The target is a bacterial polymerase nucleotidyl transferase domain-containing protein.

Target sequence: MKLSREEEIWLRAYCDELKKQLPGQIDRLSVFGSKARGKTHLESDLDILVIINSENASQKREARRIGYFLAADGKVIPSIIAYSRQEWDRRKSSGSSFRRAVERDEVRIL

Starting antibody Fv, numbered sequentially along its heavy (H:) and light (L:) chains, with target residues left unprefixed: VH: EVQLVESGGGLVQPGGSLRLSCAASGLTVSYHSMSWVRQAPGKGLEWVSVFTKEGTTYNADSVKGRFTISRDNSKNTLYLQMNSLRAEDTAVYYCARGPRHRPLIVWGQGTTVTVSS VL: DIQMTQSPSSLSASVGDRVTITCRASQSIDDDLNWYQQKPGKAPKLLIYAADILYSGVPSRFSGSGSGTDFTLTISSLQPEDFAIYYCQESSVESPRLTFGPGTKVDIK

Backbone model:
């Protein structure tokens, strides 16, 4: 995994705010894609996966909003994909190619 | 400043061919997924094709077999080769940046293709 | 393939009105829905992504709601600059397609 200094700062802040605002609700926080593989450029997306324990759509939306709010100054441009545990599990049983690609390359942060 | 500028539109007869170009500045096309979206006169938006940042291409069923998306990284340019053109291909063609899960946040101004006898 | 529909196809409204536009997907797309505004002769602009997240710089009178198959764009108090065509668009990671709804035209009354 290779991140810029600004991306490392954002990721730490995101992790801390998720724990503070959504305690006990985060099943997984991962980086995936080119930044996780270490084959990346400054313009590459910072691809983030968040899996929420709750099936409550408002908590899934809040997890994404926290990350985008922390990136509002434009120094980091994350792409945050959030699923409930059930939504993520459905993608395993359906044979999702997206899920398989993420699991191949992801770096777990939480 | 990020800009996408389309060119290559014009008038062509049915069965003809055109190649559209999308020149990028302020972004590097090879690091992003890039799409073509068209809009026929008085009609809605229709996605046409995508060149993913992973190097895979996909086309809408309406253009499959006739249109080919490509890029030239040395020129920082996305292309749409349009063959066997039909009247229903008449539209403004936009190029846009965005991965499949992300919205299309950067759009060009469009180039007009008219297919008419 | 996912089919997108919008309702109404057009509406006329006065400045200050509350406007509601709906979008329906033929199958669940979770919250992978975006809303765009397009003015005549211009490229579309993003308003809302992920069903209800307001894009940077978009006025707070715009809001989105919904998940699964039914989605709503609301303009709480219509302004003169809001007369445009509004499109929903699905962006599911499971499909390479980016299907747009047919659009809703909002005209001045």
């Amino acid at each position: 995994m290779k991140l810029s200094r600004e991306e490392e700062i954002w990721l730490r802040a995101y992790c801390d705010e998720l724990k503070k605002q959504l305690p006990g609700q985060i099943d997984r926080l991962s980086v995936f894609g080119s930044k996780a593989r270490g084959k990346t450029h400054l313009e590459s997306d910072l691809d983030i996966l968040v899996i929420i324990n709750s099936e409550n759509a408002s908590q899934k939306r809040e997890a994404r909003r926290i990350g985008y709010f922390l990136a509002a100054d434009g120094k980091v441009i994350p792409s945050i994909i959030a699923y409930s545990r059930q939504e993520w599990d459905r993608r395993k049983s359906s044979g999702s190619s997206f899920r398989r690609a993420v699991e191949r390359d992801e770096v777990r942060i939480l | 400043e990020v800009q996408l500028v389309e060119s290559g539109g014009g008038l062509v007869q049915p069965g003809g061919s055109l190649r559209l170009s999308c020149a990028a500045s302020g972004l590097t096309v090879s690091y992003h997924s890039m799409s073509w979206v068209r809009q026929a006169p008085g009609k809605g938006l229709e996605w046409v094709s995508v060149f993913t940042k992973e190097g895979t291409t996909y086309n809408a069923d309406s253009v499959k077999g006739r249109f080919t998306i490509s890029r030239d990284n040395s020129k920082n340019t996305l292309y749409l080769q349009m063959n066997s053109l039909r009247a229903e291909d008449t539209a403004v063609y936009y190029c846009a940046r965005g991965p499949r899960h992300r919205p299309l946040i950067v759009w060009g101004q469009g180039t007009t293709v008219t297919v008419s006898s | 393939d996912i089919q997108m529909t919008q309702s109404p196809s057009s509406l006329s409204a006065s400045v200050g009105d509350r406007v509601t536009i709906t979008c329906r997907a033929s199958q669940s797309i979770d919250d992978d829905l975006n809303w765009y505004q397009q003015k005549p002769g211009k490229a579309p602009k993003l308003l809302i992504y992920a069903a209800d997240i307001l894009y940077s710089g978009v006025p707070s009178r715009f809001s989105g709601s919904g998940s699964g198959t039914d989605f709503t764009l609301t303009i709480s108090s219509l302004q003169p600059e809001d007369f445009a065509i509004y499109y929903c668009q699905e962006s599911s990671v499971e499909s390479p397609r980016l299907t747009f709804g047919p659009g809703t035209k909002v005209d001045i009354k």

Every structure and binding effect here is inferred by computation rather than observed.

How does the L:D30→E candidate bind compared with the starting design?

Result: It is predicted to bind about as well, so the start remains the current lead. The longer CDR-L1 acid trades salt bridges with R90 and R91 for one with K60, while staying near the like-charged E87. L:D32 also pairs with R64, and L:E94 adds contacts with Y83 and R91. The gains and losses appear to cancel.

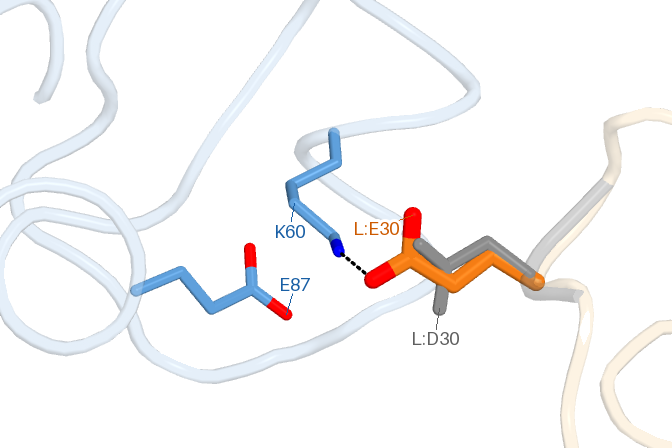
L:D30→E near K60 and E87, with the old binder overlaid on the new pose: old side chain gray, new orange, target residues blue. The close-ups each come from a single predicted structure, whose polar contacts are dashed; only those that persist from model to model count as bonds in the text.

Would you expect H:R102→G to destabilise the complex?

Result: Yes, the complex is likely destabilised. The CDR-H3 arginine packs against S79, whereas the glycine variant yields no reliable pose. Losing the side chain and loosening the loop could both contribute.

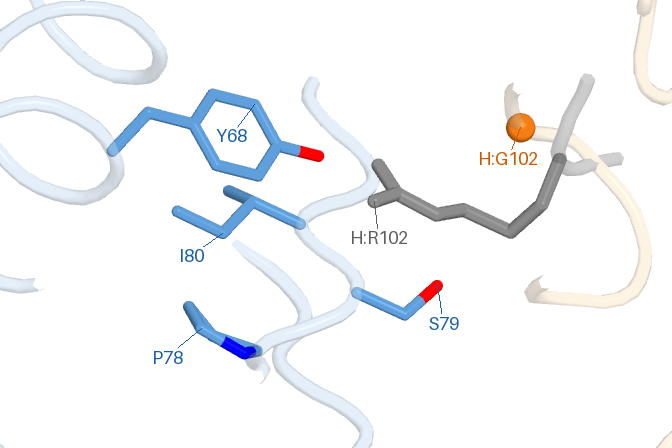
H:R102→G with target residues Y68, P78, S79 and I80.

Suppose you are considering ordering L:D32→N: does it bind better or worse than the current lead?

Result: Better, by prediction, and it becomes the current lead. This CDR-L1 aspartate has no steady contact, and asparagine only grazes R64. Elsewhere, H:H101 gains a hydrogen bond to D47 and H:R102 one to the I77 backbone. L:D30 gains a salt bridge with K60 and loses one with R91, while L:E94 loses its bond to S96. Removing one of three consecutive acids may help the loop settle.

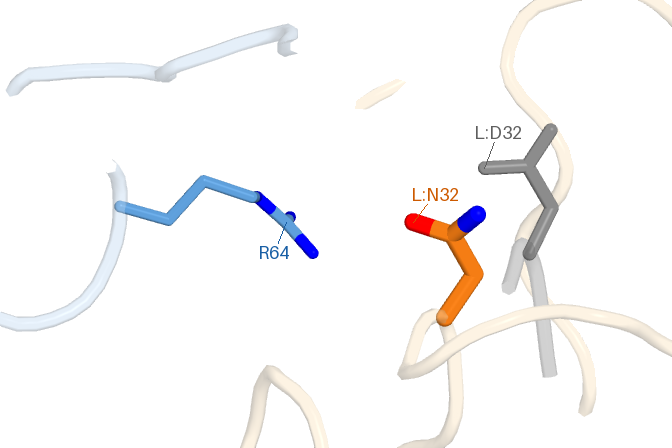
L:D32→N beside target R64.

How does L:D30→N compare with the current lead?

Result: It is modelled to bind more weakly. The K60 salt bridge gives way to glancing contact with K60 and E87, and H:H101 loses D47 and I81. Since glutamate is tolerated here, negative charge seems worth keeping despite the nearby E87.

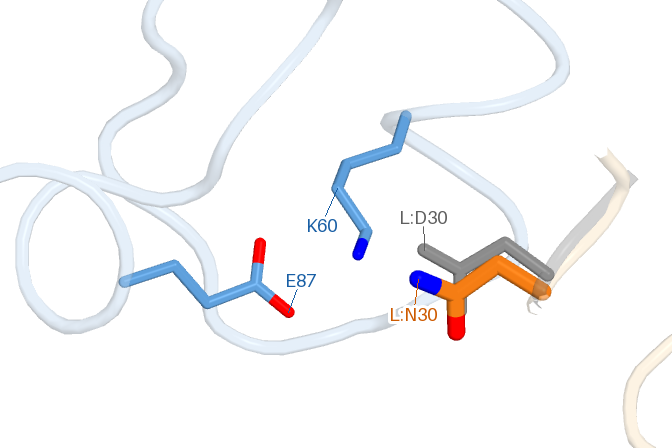
L:D30→N near target K60 and E87.

Is H:P103→R likely to destabilise the complex?

Result: No, the complex is likely stabilised, and this candidate becomes the current lead. The CDR-H3 proline has no steady partner, while arginine hydrogen-bonds to the P78 backbone. H:R100 gains a backbone hydrogen bond to D45, a salt bridge with D47 and packing on S79. Together these seem to outweigh the loss of H:H101's contacts with D47 and I81 and of H:R102's salt bridge with D45.

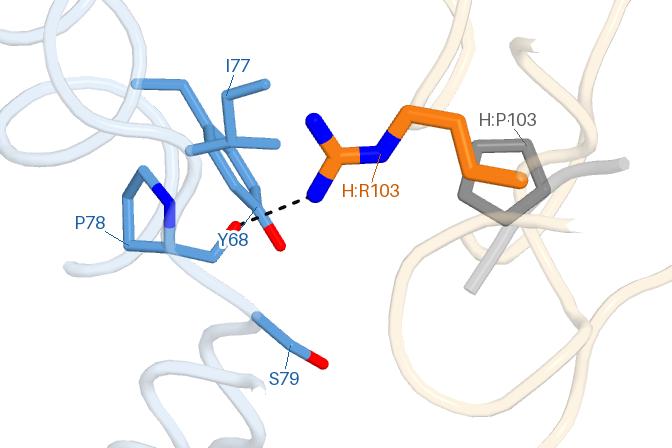
H:P103→R with target Y68, I77, P78 and S79.

If you order L:Y49→R, should you expect better or worse binding?

Result: Far worse; predicted binding drops sharply. Both side chains at this framework position rest against Y68. L:E94 gains packing on R91 and H:R100 loses it on S79, which hardly explains so large a fall. Arginine may replace an aromatic ring poorly, and it brings positive charge toward a helix already carrying R61, R64 and R65.

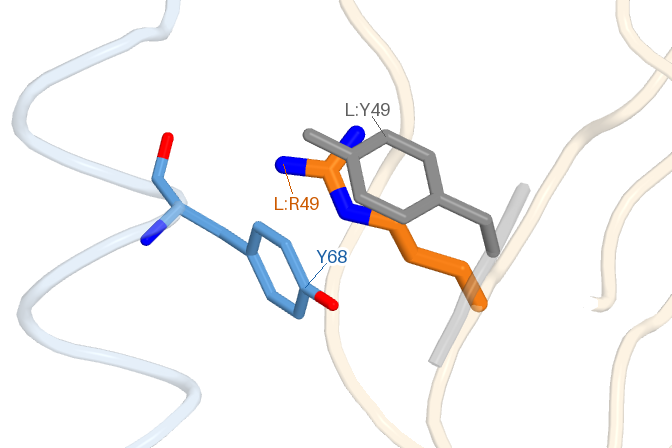
L:Y49→R beside target Y68.

How does the L:V93→Q candidate bind relative to the current lead?

Result: Its computed binding is about the same, so valine stays. Glutamine preserves this CDR-L3 position's packing on I81 and adds a hydrogen bond to the A82 backbone, while L:E94 gains packing on Y83, R91 and F98. The cost of shielding a polar amide from water may offset these additions.

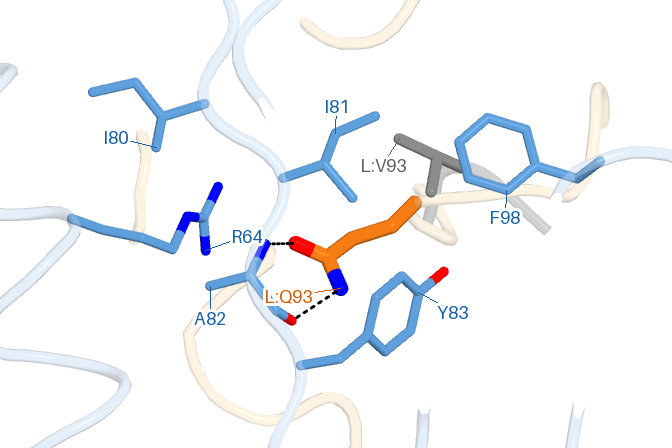
L:V93→Q with target R64, I80, I81, A82, Y83 and F98.

Would you expect L:E94→F to make the complex less stable?

Result: Yes, stability is predicted to fall. The CDR-L3 glutamate hydrogen-bonds to Y83 and forms a salt bridge with R91. Phenylalanine packs against Y83 and F98, but aromatic contact apparently cannot repay the lost polar pairing.

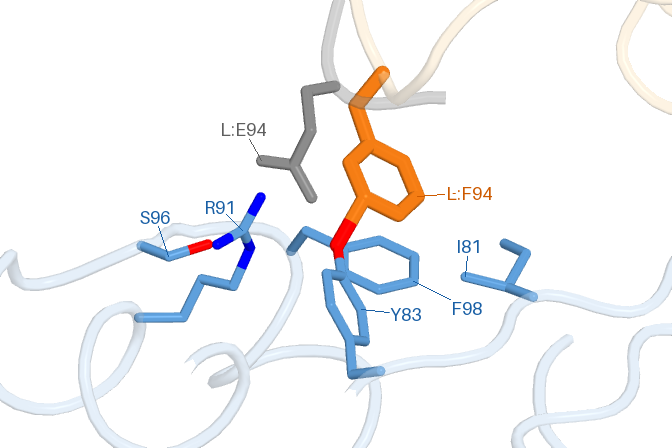
L:E94→F with target I81, Y83, R91, S96 and F98.

Before ordering H:H32→F, would you anticipate better or worse binding?

Result: Neither; the prediction is about the same, and histidine stays. In CDR-H1, histidine both packs on E43 and hydrogen-bonds to it. Phenylalanine gives up the bond but lies against E43 and S44, suggesting that either ring suffices.

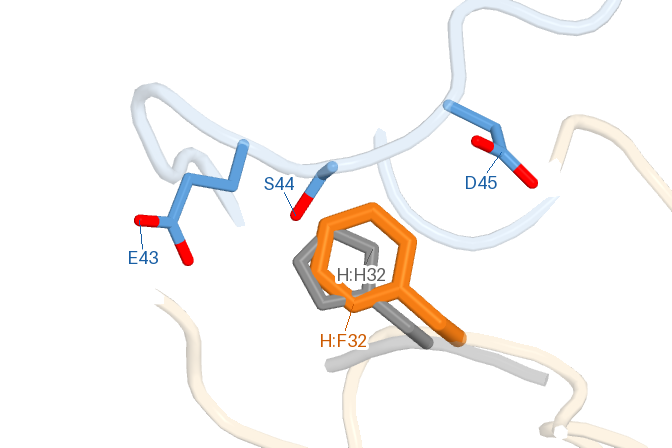
H:H32→F beside target E43, S44 and D45.

How does L:N32→E bind compared with the current lead?

Result: It is predicted to bind more weakly. In the current lead, asparagine hydrogen-bonds to R64. Glutamate hardly reaches that arginine despite its opposite charge, and H:R100 loses packing on S79. The neutral amide thus outperforms both acids, perhaps because L:D30 and L:D31 already supply enough negative charge.

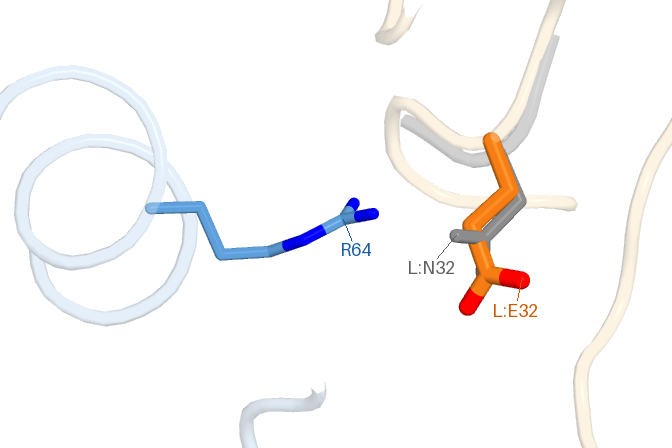
L:N32→E beside target R64.

Would H:R103→V destabilise the complex?

Result: Yes, the complex is likely destabilised. The hydrogen bond to the P78 backbone disappears, and valine finds no steady contact. L:E94 gains packing on R91, while H:R100 loses it on S79. Neither proline nor valine has a side-chain donor, so arginine's reach and hydrogen bonding probably matter.

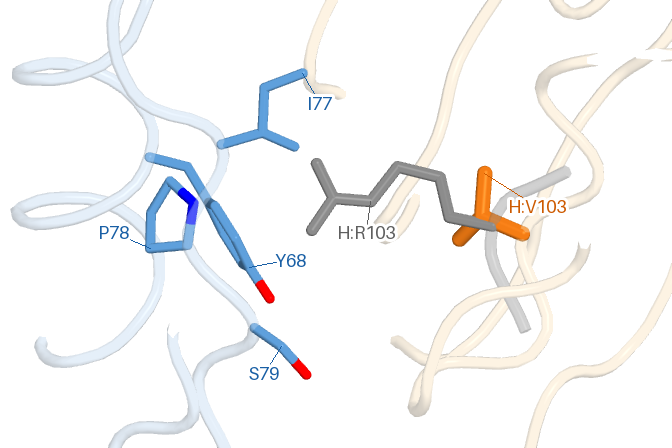
H:R103→V with target Y68, I77, P78 and S79.

If you are weighing an order for H:T28→S, is binding better or worse?

Result: Neither; modelled binding is about the same, and threonine stays. This CDR-H1 threonine bonds to E43 through both backbone and side chain. Serine makes no steady contact, but H:H32 gains a hydrogen bond to the E43 backbone, which may compensate.

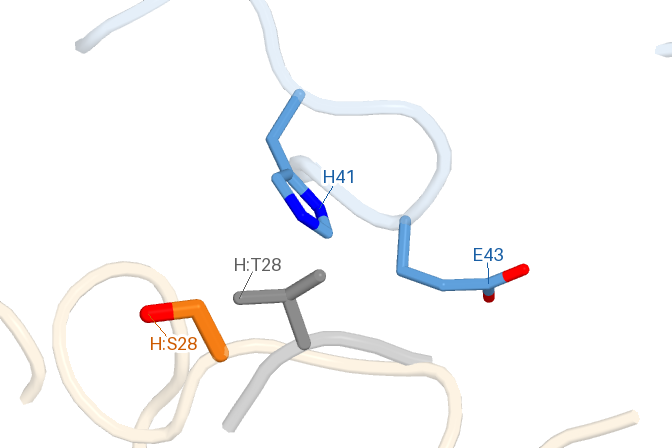
H:T28→S near target H41 and E43.

How does the H:P99→V candidate compare with the current lead?

Result: It is predicted to bind more tightly and becomes the current lead. The CDR-H3 proline packs on I77, and valine touches both I77 and D45. H:R97 gains a salt bridge with D45, and L:E94 packs on R91 and F98, though H:R100 loses S79. A branched side chain, free of proline's backbone constraint, may seat the loop better.

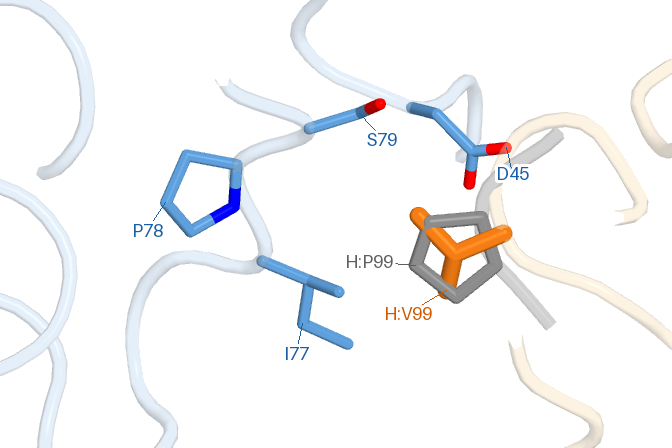
H:P99→V with target D45, I77, P78 and S79.

Would you expect H:L104→Y to destabilise the complex?

Result: No, stability likely stays about the same, and leucine is retained. Neither residue at this CDR-H3 position touches the target steadily, so the ring seems to have nothing to offer. H:V99 loses its D45 contact without evident cost.

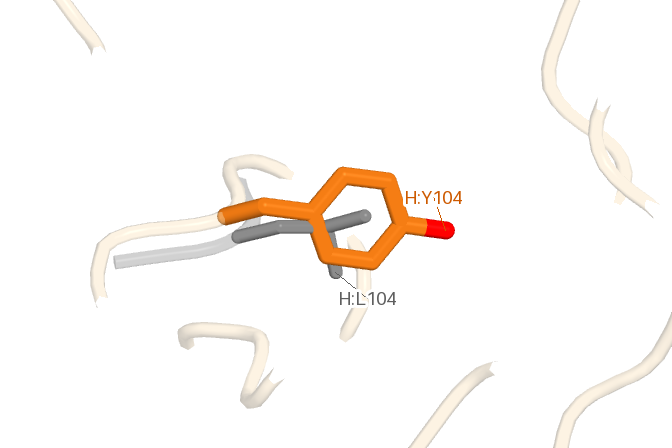
H:L104→Y, with no target residue close enough to draw.

Thinking of ordering H:G98→D, should you expect better or worse binding?

Result: Worse; computed binding drops. Both residues at this CDR-H3 position only brush D45, but H:R100 loses its backbone bond to D45 and L:I53 its packing on F69. Aspartate may repel the target's acidic loop or disturb a bend that glycine permits.

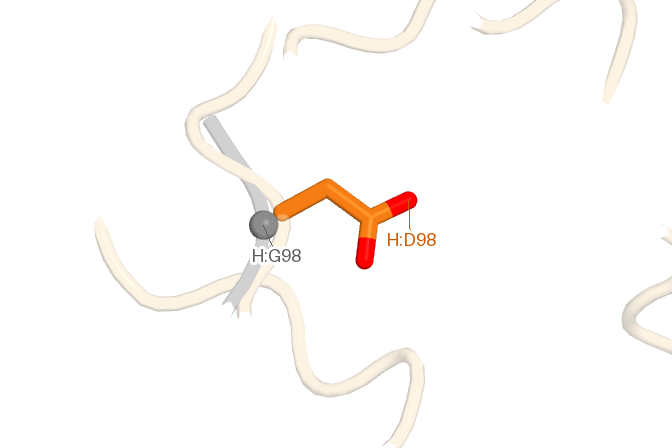
H:G98→D, with no target residue near enough to show.

The best design carries L:D32→N, H:P103→R and H:P99→V, and is predicted to bind far better than the start, with a confidently modelled interface.

Final sequence: VH: EVQLVESGGGLVQPGGSLRLSCAASGLTVSYHSMSWVRQAPGKGLEWVSVFTKEGTTYNADSVKGRFTISRDNSKNTLYLQMNSLRAEDTAVYYCARGVRHRRLIVWGQGTTVTVSS VL: DIQMTQSPSSLSASVGDRVTITCRASQSIDDNLNWYQQKPGKAPKLLIYAADILYSGVPSRFSGSGSGTDFTLTISSLQPEDFAIYYCQESSVESPRLTFGPGTKVDIK

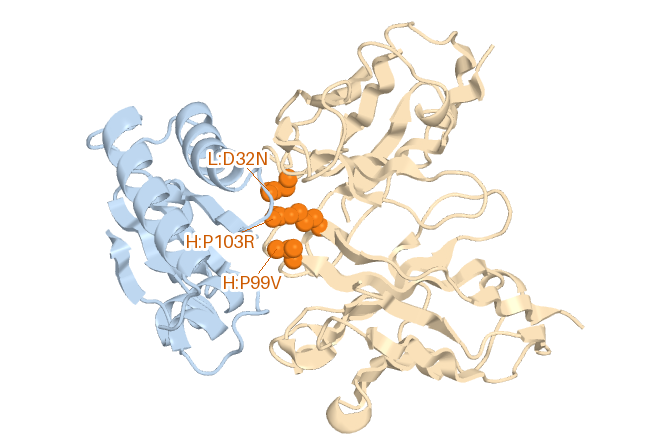
The final complex, with the target pale blue, the binder pale orange and side chains that differ from the start as orange spheres.

What, then, does this target want? Along its acidic stretch, the predictions favor positive partners for D45 and D47, supplied by H:K53, H:R97 and H:R100, with H:Y31 and a ring at H:32 against E43. In CDR-H3, they favor glycine at H:98, valine at H:99 beside I77, and arginine at H:103 reaching the P78 backbone. Arginine is also preferred to glycine at H:102, even though it ends up near R64.

Toward the target's basic helices, the models favor acids at L:30 for K60, L:31 for R64, L:52 for R61 and R65, and L:94 for R91, but a neutral amide at L:32. L:Y49, L:A50 and L:I53 cover Y68, and either valine or glutamine at L:93 meets I81. Above all, the predictions argue against arginine at L:49. They also discourage acids at L:32 and H:98, and giving up the charge at L:30 or L:94.